The target is the heat shock protein Hsp15 from Paracoccus: MSETAETLRLDKWLFFARFFKSRGVAAERIERGGIRLNGQPCRKPGRAIRPGDLIVISAFGHLRCIRVTALPERRGPASEARESYEILDDGAAQKSG

The starting binder is a nanobody, numbered sequentially along its chain: QVQLVESGGGLVQAGGSLRLSCAASGNIPSNNLMGWYRQTPGSQRELVATITYSGGSDAGNTNYVDSVKGRFTISGDNAKNTVYLQMSSLKPEDTAVYYCNLIPAKIRGPGAGTYWGQGTQVTVSS

This is the structural model for those sequences.
Amino acid sequence: MSETAETLRLDKWLFFARFFKSRGVAAERIERGGIRLNGQPCRKPGRAIRPGDLIVISAFGHLRCIRVTALPERRGPASEARESYEILDDGAAQKSG
Amino acid sequence: QVQLVESGGGLVQAGGSLRLSCAASGNIPSNNLMGWYRQTPGSQRELVATITYSGGSDAGNTNYVDSVKGRFTISGDNAKNTVYLQMSSLKPEDTAVYYCNLIPAKIRGPGAGTYWGQGTQVTVSS
Repeated sequence: MSETAETLRLDKWLFFARFFKSRGVAAERIERGGIRLNGQPCRKPGRAIRPGDLIVISAFGHLRCIRVTALPERRGPASEARESYEILDDGAAQKSG
Repeated sequence: QVQLVESGGGLVQAGGSLRLSCAASGNIPSNNLMGWYRQTPGSQRELVATITYSGGSDAGNTNYVDSVKGRFTISGDNAKNTVYLQMSSLKPEDTAVYYCNLIPAKIRGPGAGTYWGQGTQVTVSS
């Protein structure tokens, strides 16, 4: 029986998923209160997140609500990054092959 | 199962005010995020404001898109499972269908648990 629950630090995930240009910028935004995790304010850049988590991101004049679908191991190209989350609309999950 | 009932939309002159309400009923999760989105024809739905119900307060628990900061206020009554969007200093570009949603904060998995109202039209005339 697997006991592992894979997680990734919030600041790394935001950087790998291409919401911010660097891990440091992501960390600063988190510390300043621009991020909510599962409905709660989160000011800890090292907070562990996992697939299924709900994140609200306030940055760059936009407010985005997304759900984590994968934990990338690196900051890859934009197409790879978009596979790490889904944008919530009309109650349907976005599914890409 | 959650039902959302929106009210308060209508026609208003530029510079005017309007208050939207969204009442949630049914088996409402104890921790959820509620928000207001808006959409014009041909555009993607834009998240306008959010509030978490766990706090019951708009201080420290609200977020706004920059274009509405200082003009719109989201608030809620957690005991009544109702959120409001007070819109002031309305501009023609605020014209849209406004949707309320509710997202349970701890749901895992794709396609889980997002609930939407039917939408209410807000029209701001110049």

All structures and binding effects here are model predictions, so experiments might show something different.

Step 1. What does I103->V/P104->A, in the binder's CDR3, do to the complex?

Prediction: The pair destabilizes it and is dropped. In the starting design, I103 rests against the target's L54 and L88, while P104 grazes L54. The variant cannot be placed reliably. Trimming a hydrophobic side chain and freeing the backbone beside it may loosen the loop, but the two effects cannot be separated.

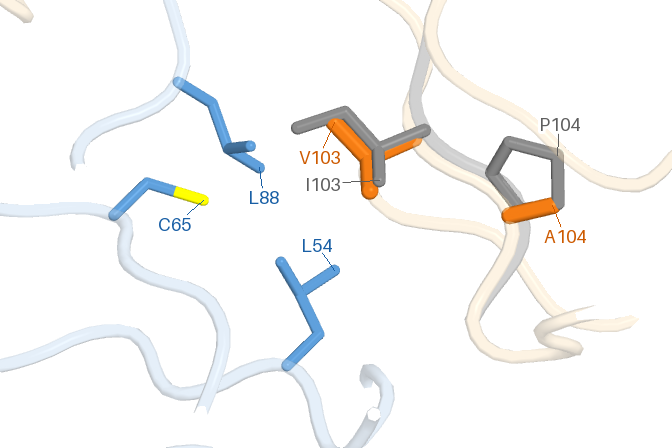
I103->V/P104->A laid onto the earlier pose near target L54, C65 and L88, with old side chains gray, new ones orange and target residues blue. The close-ups each come from a single predicted structure, whose polar contacts are dashed; the text counts only contacts that most of the models share.

Step 2. How does I103->E/T114->S, also in CDR3, compare with the starting design?

Prediction: It underperforms in silico, so the start remains the running best. I103 had contacted two target leucines and T114 had brushed one of them, L88. No dependable pose emerges afterwards. A charged glutamate is probably a poor partner for leucines, although the serine may contribute too.

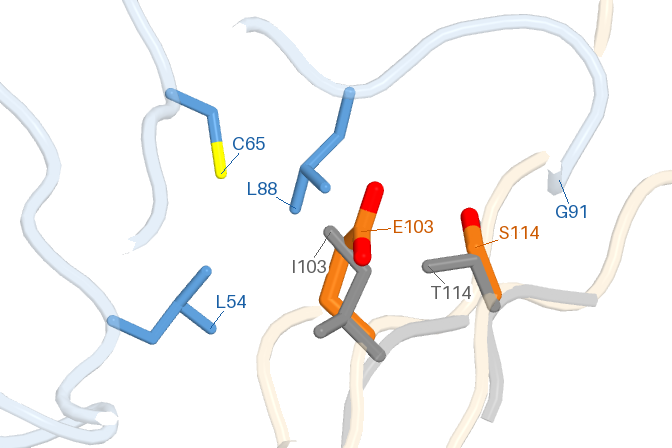
I103->E/T114->S laid onto the earlier pose, with target L54, C65, L88 and G91.

Step 3. What follows from M34->R/D58->Y, in the binder's CDR1 and CDR2?

Prediction: This variant is superior by the score and becomes the running best. Neither position holds a steady contact with the target before or after, so contacts do not explain the gain. The pose shifts, which suggests an indirect effect of the added positive charge, the lost negative charge or the aromatic ring.

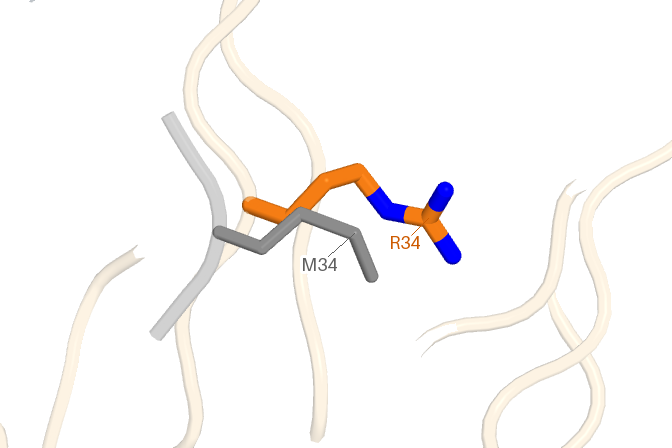
M34->R, with no target residue close enough to draw.

Step 4. What if P29->S/R34->M changes CDR1, restoring its methionine?

Prediction: The result is expected to be a much weaker binder and is discarded. Neither P29 nor R34 steadily touches the target, yet the variant has no trustworthy pose. Proline's rigidity or the arginine may support the binding shape from a distance, but this pair cannot show which.

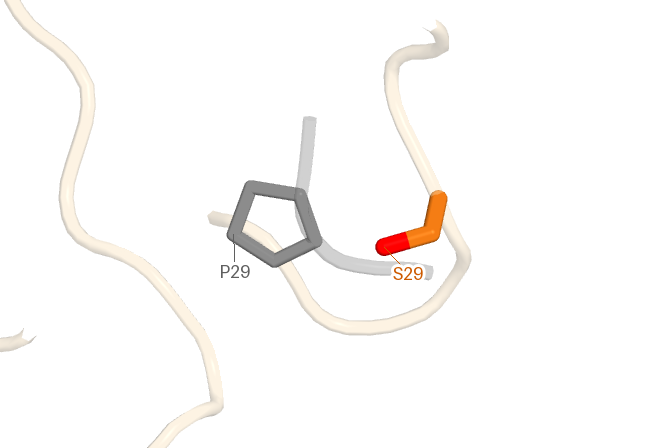
P29->S laid onto the earlier pose, with no target residue near enough to show.

Step 5. How does S54->G in CDR2 fare?

Prediction: It strongly destabilizes the complex and is not kept. The binder's S54 only grazes the target's Q40, but with glycine the placement becomes uncertain. The mutation makes three glycines in a row, so the serine may matter more for loop shape than for its faint contact.

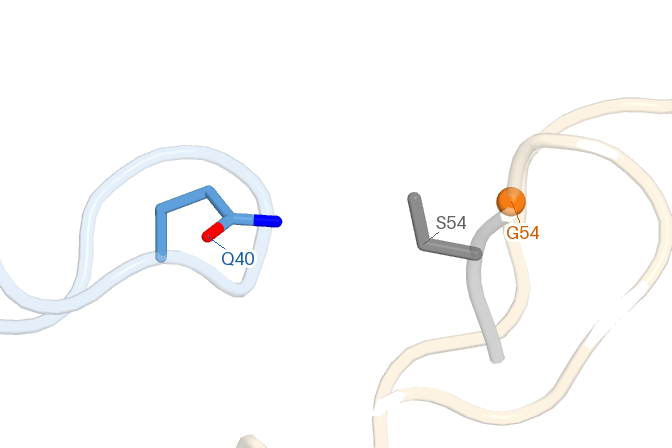
S54->G beside target Q40.

Step 6. What is the effect of I107->F in CDR3?

Prediction: It is harmful, and I107 stays. Both side chains lie against the target's R67. Elsewhere, binder L47 gains contact with target R64, and binder N61 forms a hydrogen bond to the backbone of target G39. An aromatic ring can pair well with arginine, but neither that nor the added contacts pays off, and the contacts do not reveal why.

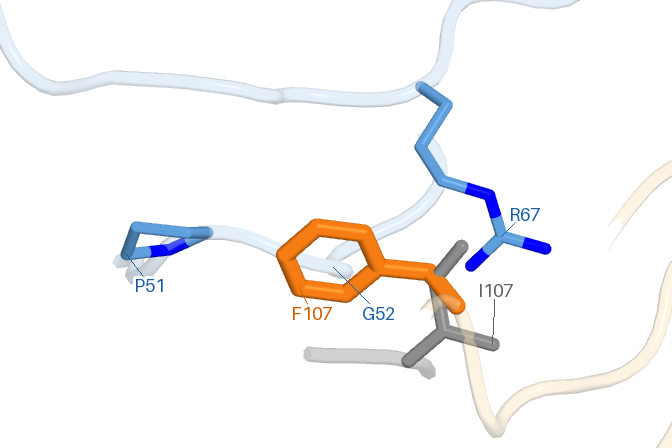
I107->F near target P51, G52 and R67, with the old binder laid onto the new pose.

Step 7. Where does I103->F/I107->D in CDR3 leave the design?

Prediction: It is far inferior by the score, leaving the running best unchanged. I103 had nestled against target L54 and L88, and I107 against R67. The variant finds no convincing pose. Phenylalanine may crowd the leucines, while aspartate gives up hydrophobic surface despite its opposite charge to R67.

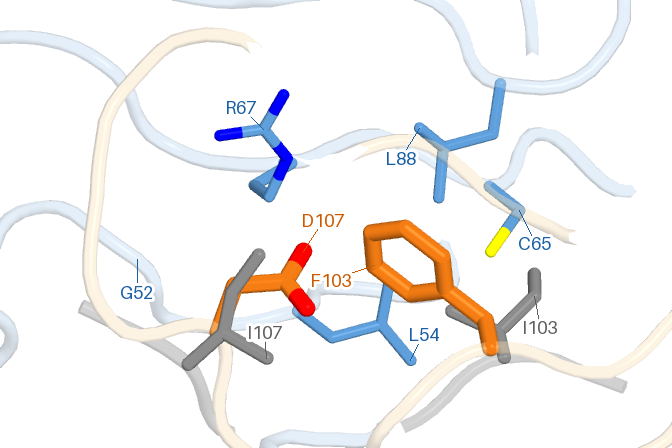
I103->F/I107->D with target G52, L54, C65, R67 and L88.

Step 8. How does the complex respond to A105->P in CDR3?

Prediction: The mutation destabilizes it and is dropped. A105 sits against the target's N38, whereas proline only skims R67. The hydrogen bond to target Q40 also passes from binder N61 to binder S54. Proline's constrained backbone may redirect the loop and disturb the fit.

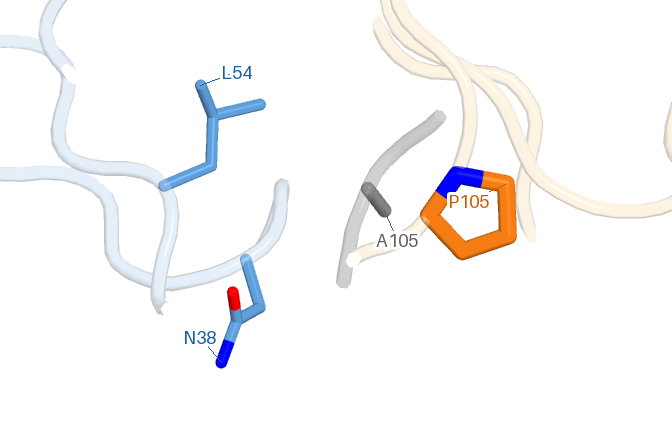
A105->P near target N38 and L54.

Step 9. What comes of T52->I/I107->V, in CDR2 and CDR3?

Prediction: A much weaker binder is expected, and neither mutation is kept. T52 both touches the target's G39 and hydrogen-bonds to its backbone, while I107 leans on R67. The variant's position is unresolved. Isoleucine lacks threonine's hydroxyl, a plausible cause, though the shorter valine may share the blame.

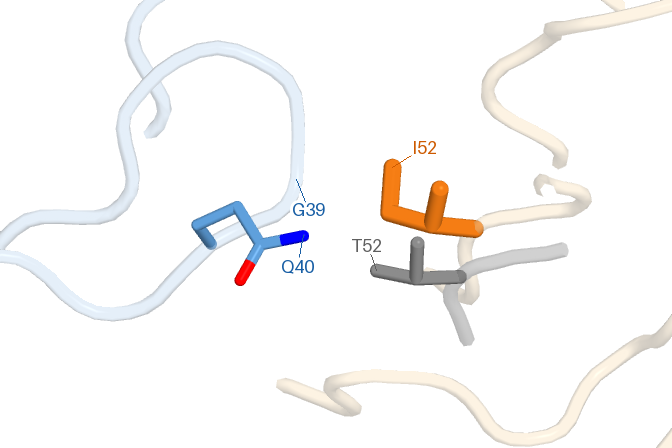
T52->I beside target G39 and Q40.

Step 10. How does S54->Y/T114->A, in CDR2 and CDR3, measure up?

Prediction: It underperforms the running best in silico and is set aside. Tyrosine, like serine, makes only glancing contact with the target's Q40, so its bulk adds little interface. Alanine loses the light touch that T114 had on target L88. Either mutation could account for the decline.

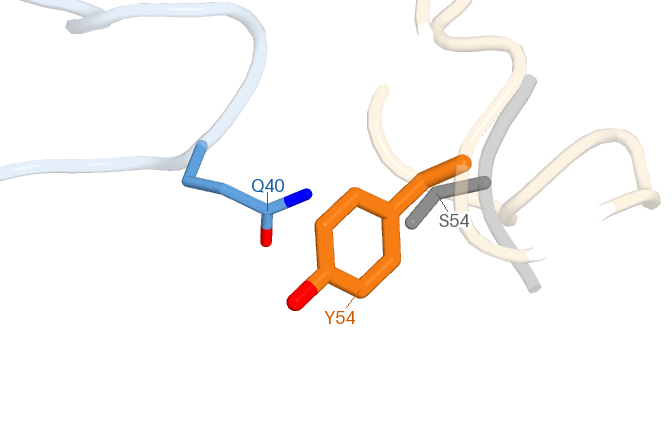
S54->Y beside target Q40.

Step 11. What happens with G109->R in CDR3?

Prediction: It stabilizes the complex and joins R34 and Y58 in the running best. Neither glycine nor arginine steadily contacts the target, but the backbone of binder G111 gains a hydrogen bond to target E86. Replacing a flexible glycine may settle the loop, and positive charge may suit the acidic E86, although no salt bridge appears.

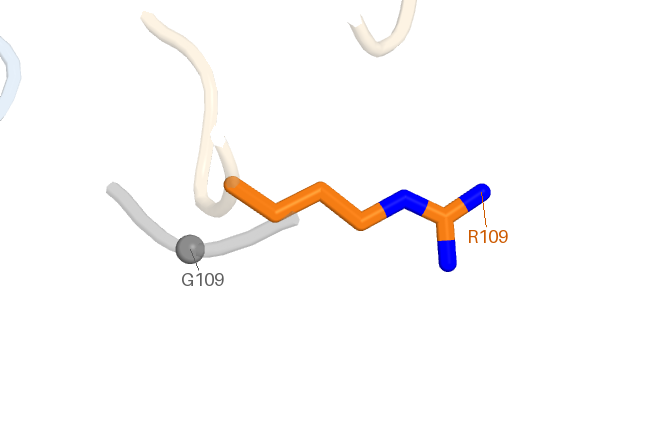
G109->R, with no target residue within drawing range.

Step 12. What does L33->I/G111->Y, in CDR1 and CDR3, change?

Prediction: The pair is very harmful and is rejected. Isoleucine keeps the contact L33 had with target L54 and also reaches G39. Tyrosine loses the backbone hydrogen bond from G111 to target E86 and makes no steady contact instead. That bond may need a backbone shape that favors glycine, though neither mutation is tested alone.

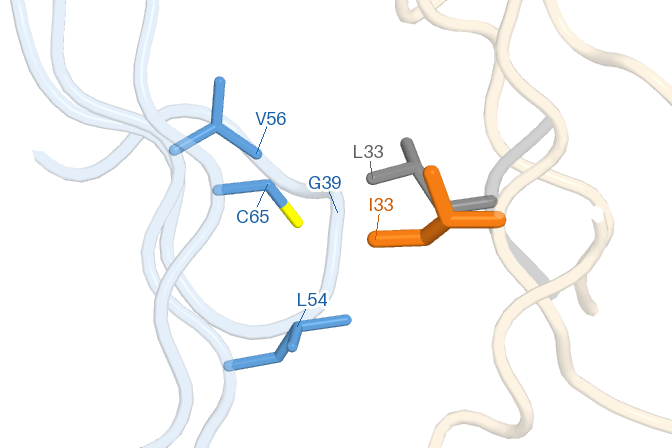
L33->I among target G39, L54, V56 and C65.

Step 13. How does S54->G/G111->Y, in CDR2 and CDR3, perform?

Prediction: By the score it is far inferior, so the running best stands. S54 had brushed target Q40 and G111 had bonded to E86, but the variant has no reliable pose. S54->G was very harmful alone in step 5, so this result says little about tyrosine itself.

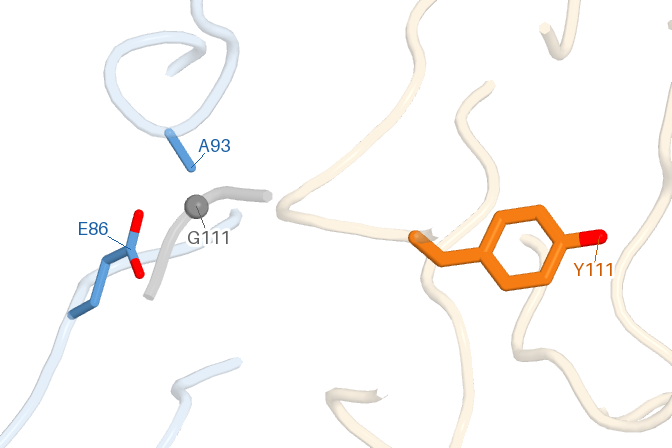
G111->Y laid onto the earlier pose, with target E86 and A93.

Step 14. What does I107->D in CDR3 do on its own?

Prediction: It is expected to give a weaker binder, so isoleucine is retained. Side-chain contact with the target's R67 gives way to a hydrogen bond from the binder's backbone, with no salt bridge. Binder G111 also loses its bond to target E86. Together with the phenylalanine result, this suggests that aliphatic shape suits the site better than a ring or an opposite charge.

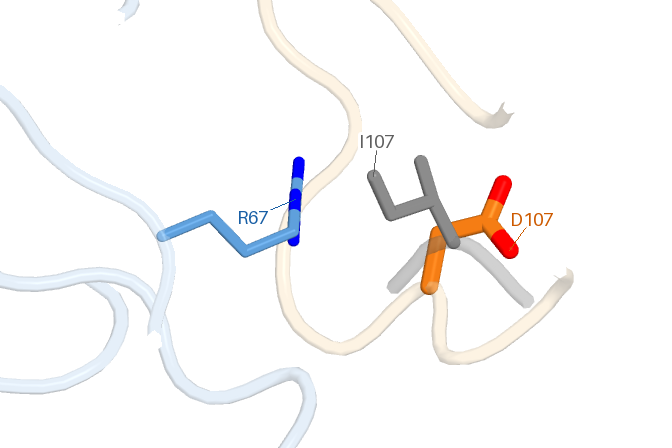
I107->D beside target R67.

Step 15. How does I103->V in CDR3 fare by itself?

Prediction: It outperforms the running best in silico and is carried forward. Valine keeps the contact with target L54 but gives up L88, so added contact is not the explanation. A smaller branched hydrophobe may let the loop seat more comfortably. The loss in step 1 may therefore reflect P104->A, although the binder has since changed at three other positions.

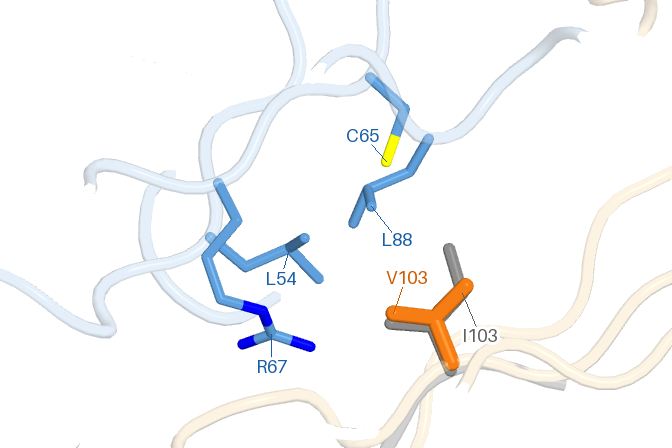
I103->V with target L54, C65, R67 and L88.

Step 16. What is the consequence of K106->T in CDR3?

Prediction: The mutation is harmful, and lysine stays. K106 lies against the target's N38, whereas threonine only grazes G52 and R67. The short, branched side chain probably lacks the reach of lysine's long, flexible one.

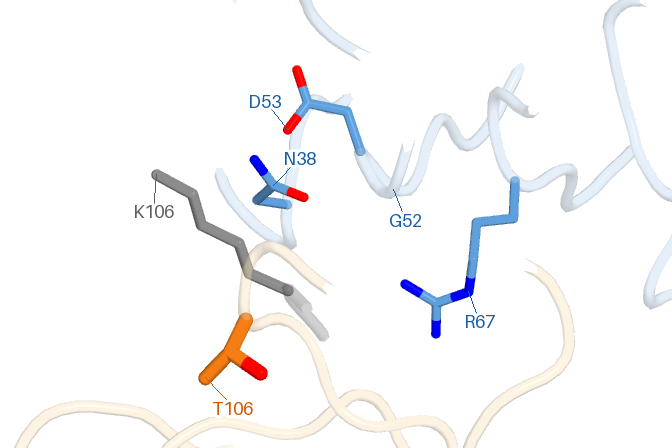
K106->T near target N38, G52, D53 and R67.

Step 17. How does S54->P in CDR2 affect the complex?

Prediction: Proline destabilizes it and is not adopted. The faint contact between binder S54 and target Q40 disappears, as does the hydrogen bond from binder N61 to Q40. Every variant that replaces this serine has lost ground, suggesting that the loop prefers a small polar residue, neither too flexible nor too constrained.

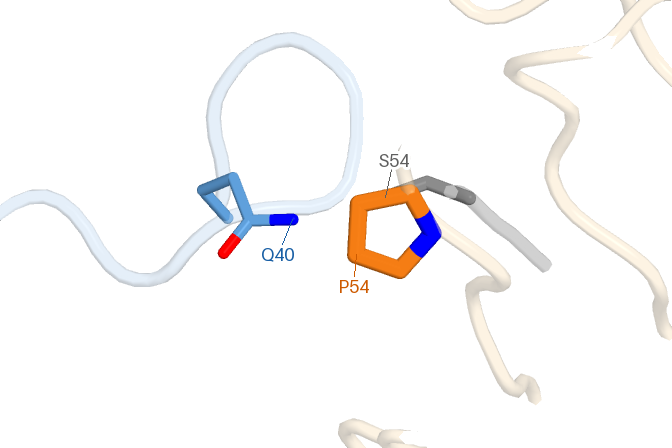
S54->P beside target Q40.

The best design overall comes from step 15 and carries M34->R/D58->Y/I103->V/G109->R. It is far superior to the start by the score, though its predicted interface is only moderately confident.

Its sequence is: QVQLVESGGGLVQAGGSLRLSCAASGNIPSNNLRGWYRQTPGSQRELVATITYSGGSYAGNTNYVDSVKGRFTISGDNAKNTVYLQMSSLKPEDTAVYYCNLVPAKIRRPGAGTYWGQGTQVTVSS

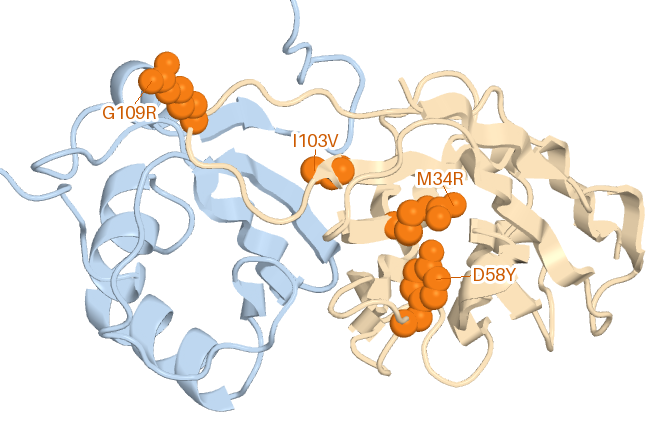
The whole final complex, with the target pale blue, the binder pale orange and side chains that differ from the start as orange spheres.

For this target, the predictions favor aliphatic side chains against the exposed strands: binder L33 and V103 on target L54, and I107 on G52 and R67. In CDR3, they also favor P104, whose backbone bonds to target R67, a small residue at 105, a long lysine at 106 against target N38, and P110 against T69.

Hydrogen bonds secure the target's R36 to Q40 stretch. Binder T52 bonds to the G39 backbone, N61 to Q40 and the T62 backbone to R36, so polar side chains at 52 and 61 look worth keeping, with serine at 54. The framework supplies further surface: binder L47 and V65 meet target L63, N63 meets R36, D66 meets G61, and the aromatic Y37 and W116 meet D89. Away from direct contact, the predictions favor R109 and the R34/Y58 pair.

They disfavor a ring or an acid at binder position 107, glycine or proline at 54, proline at 105 and threonine at 106. On the weaker evidence of paired mutations, they also argue against bulk or charge at 103, losing the hydroxyl at 52 and tyrosine at 111.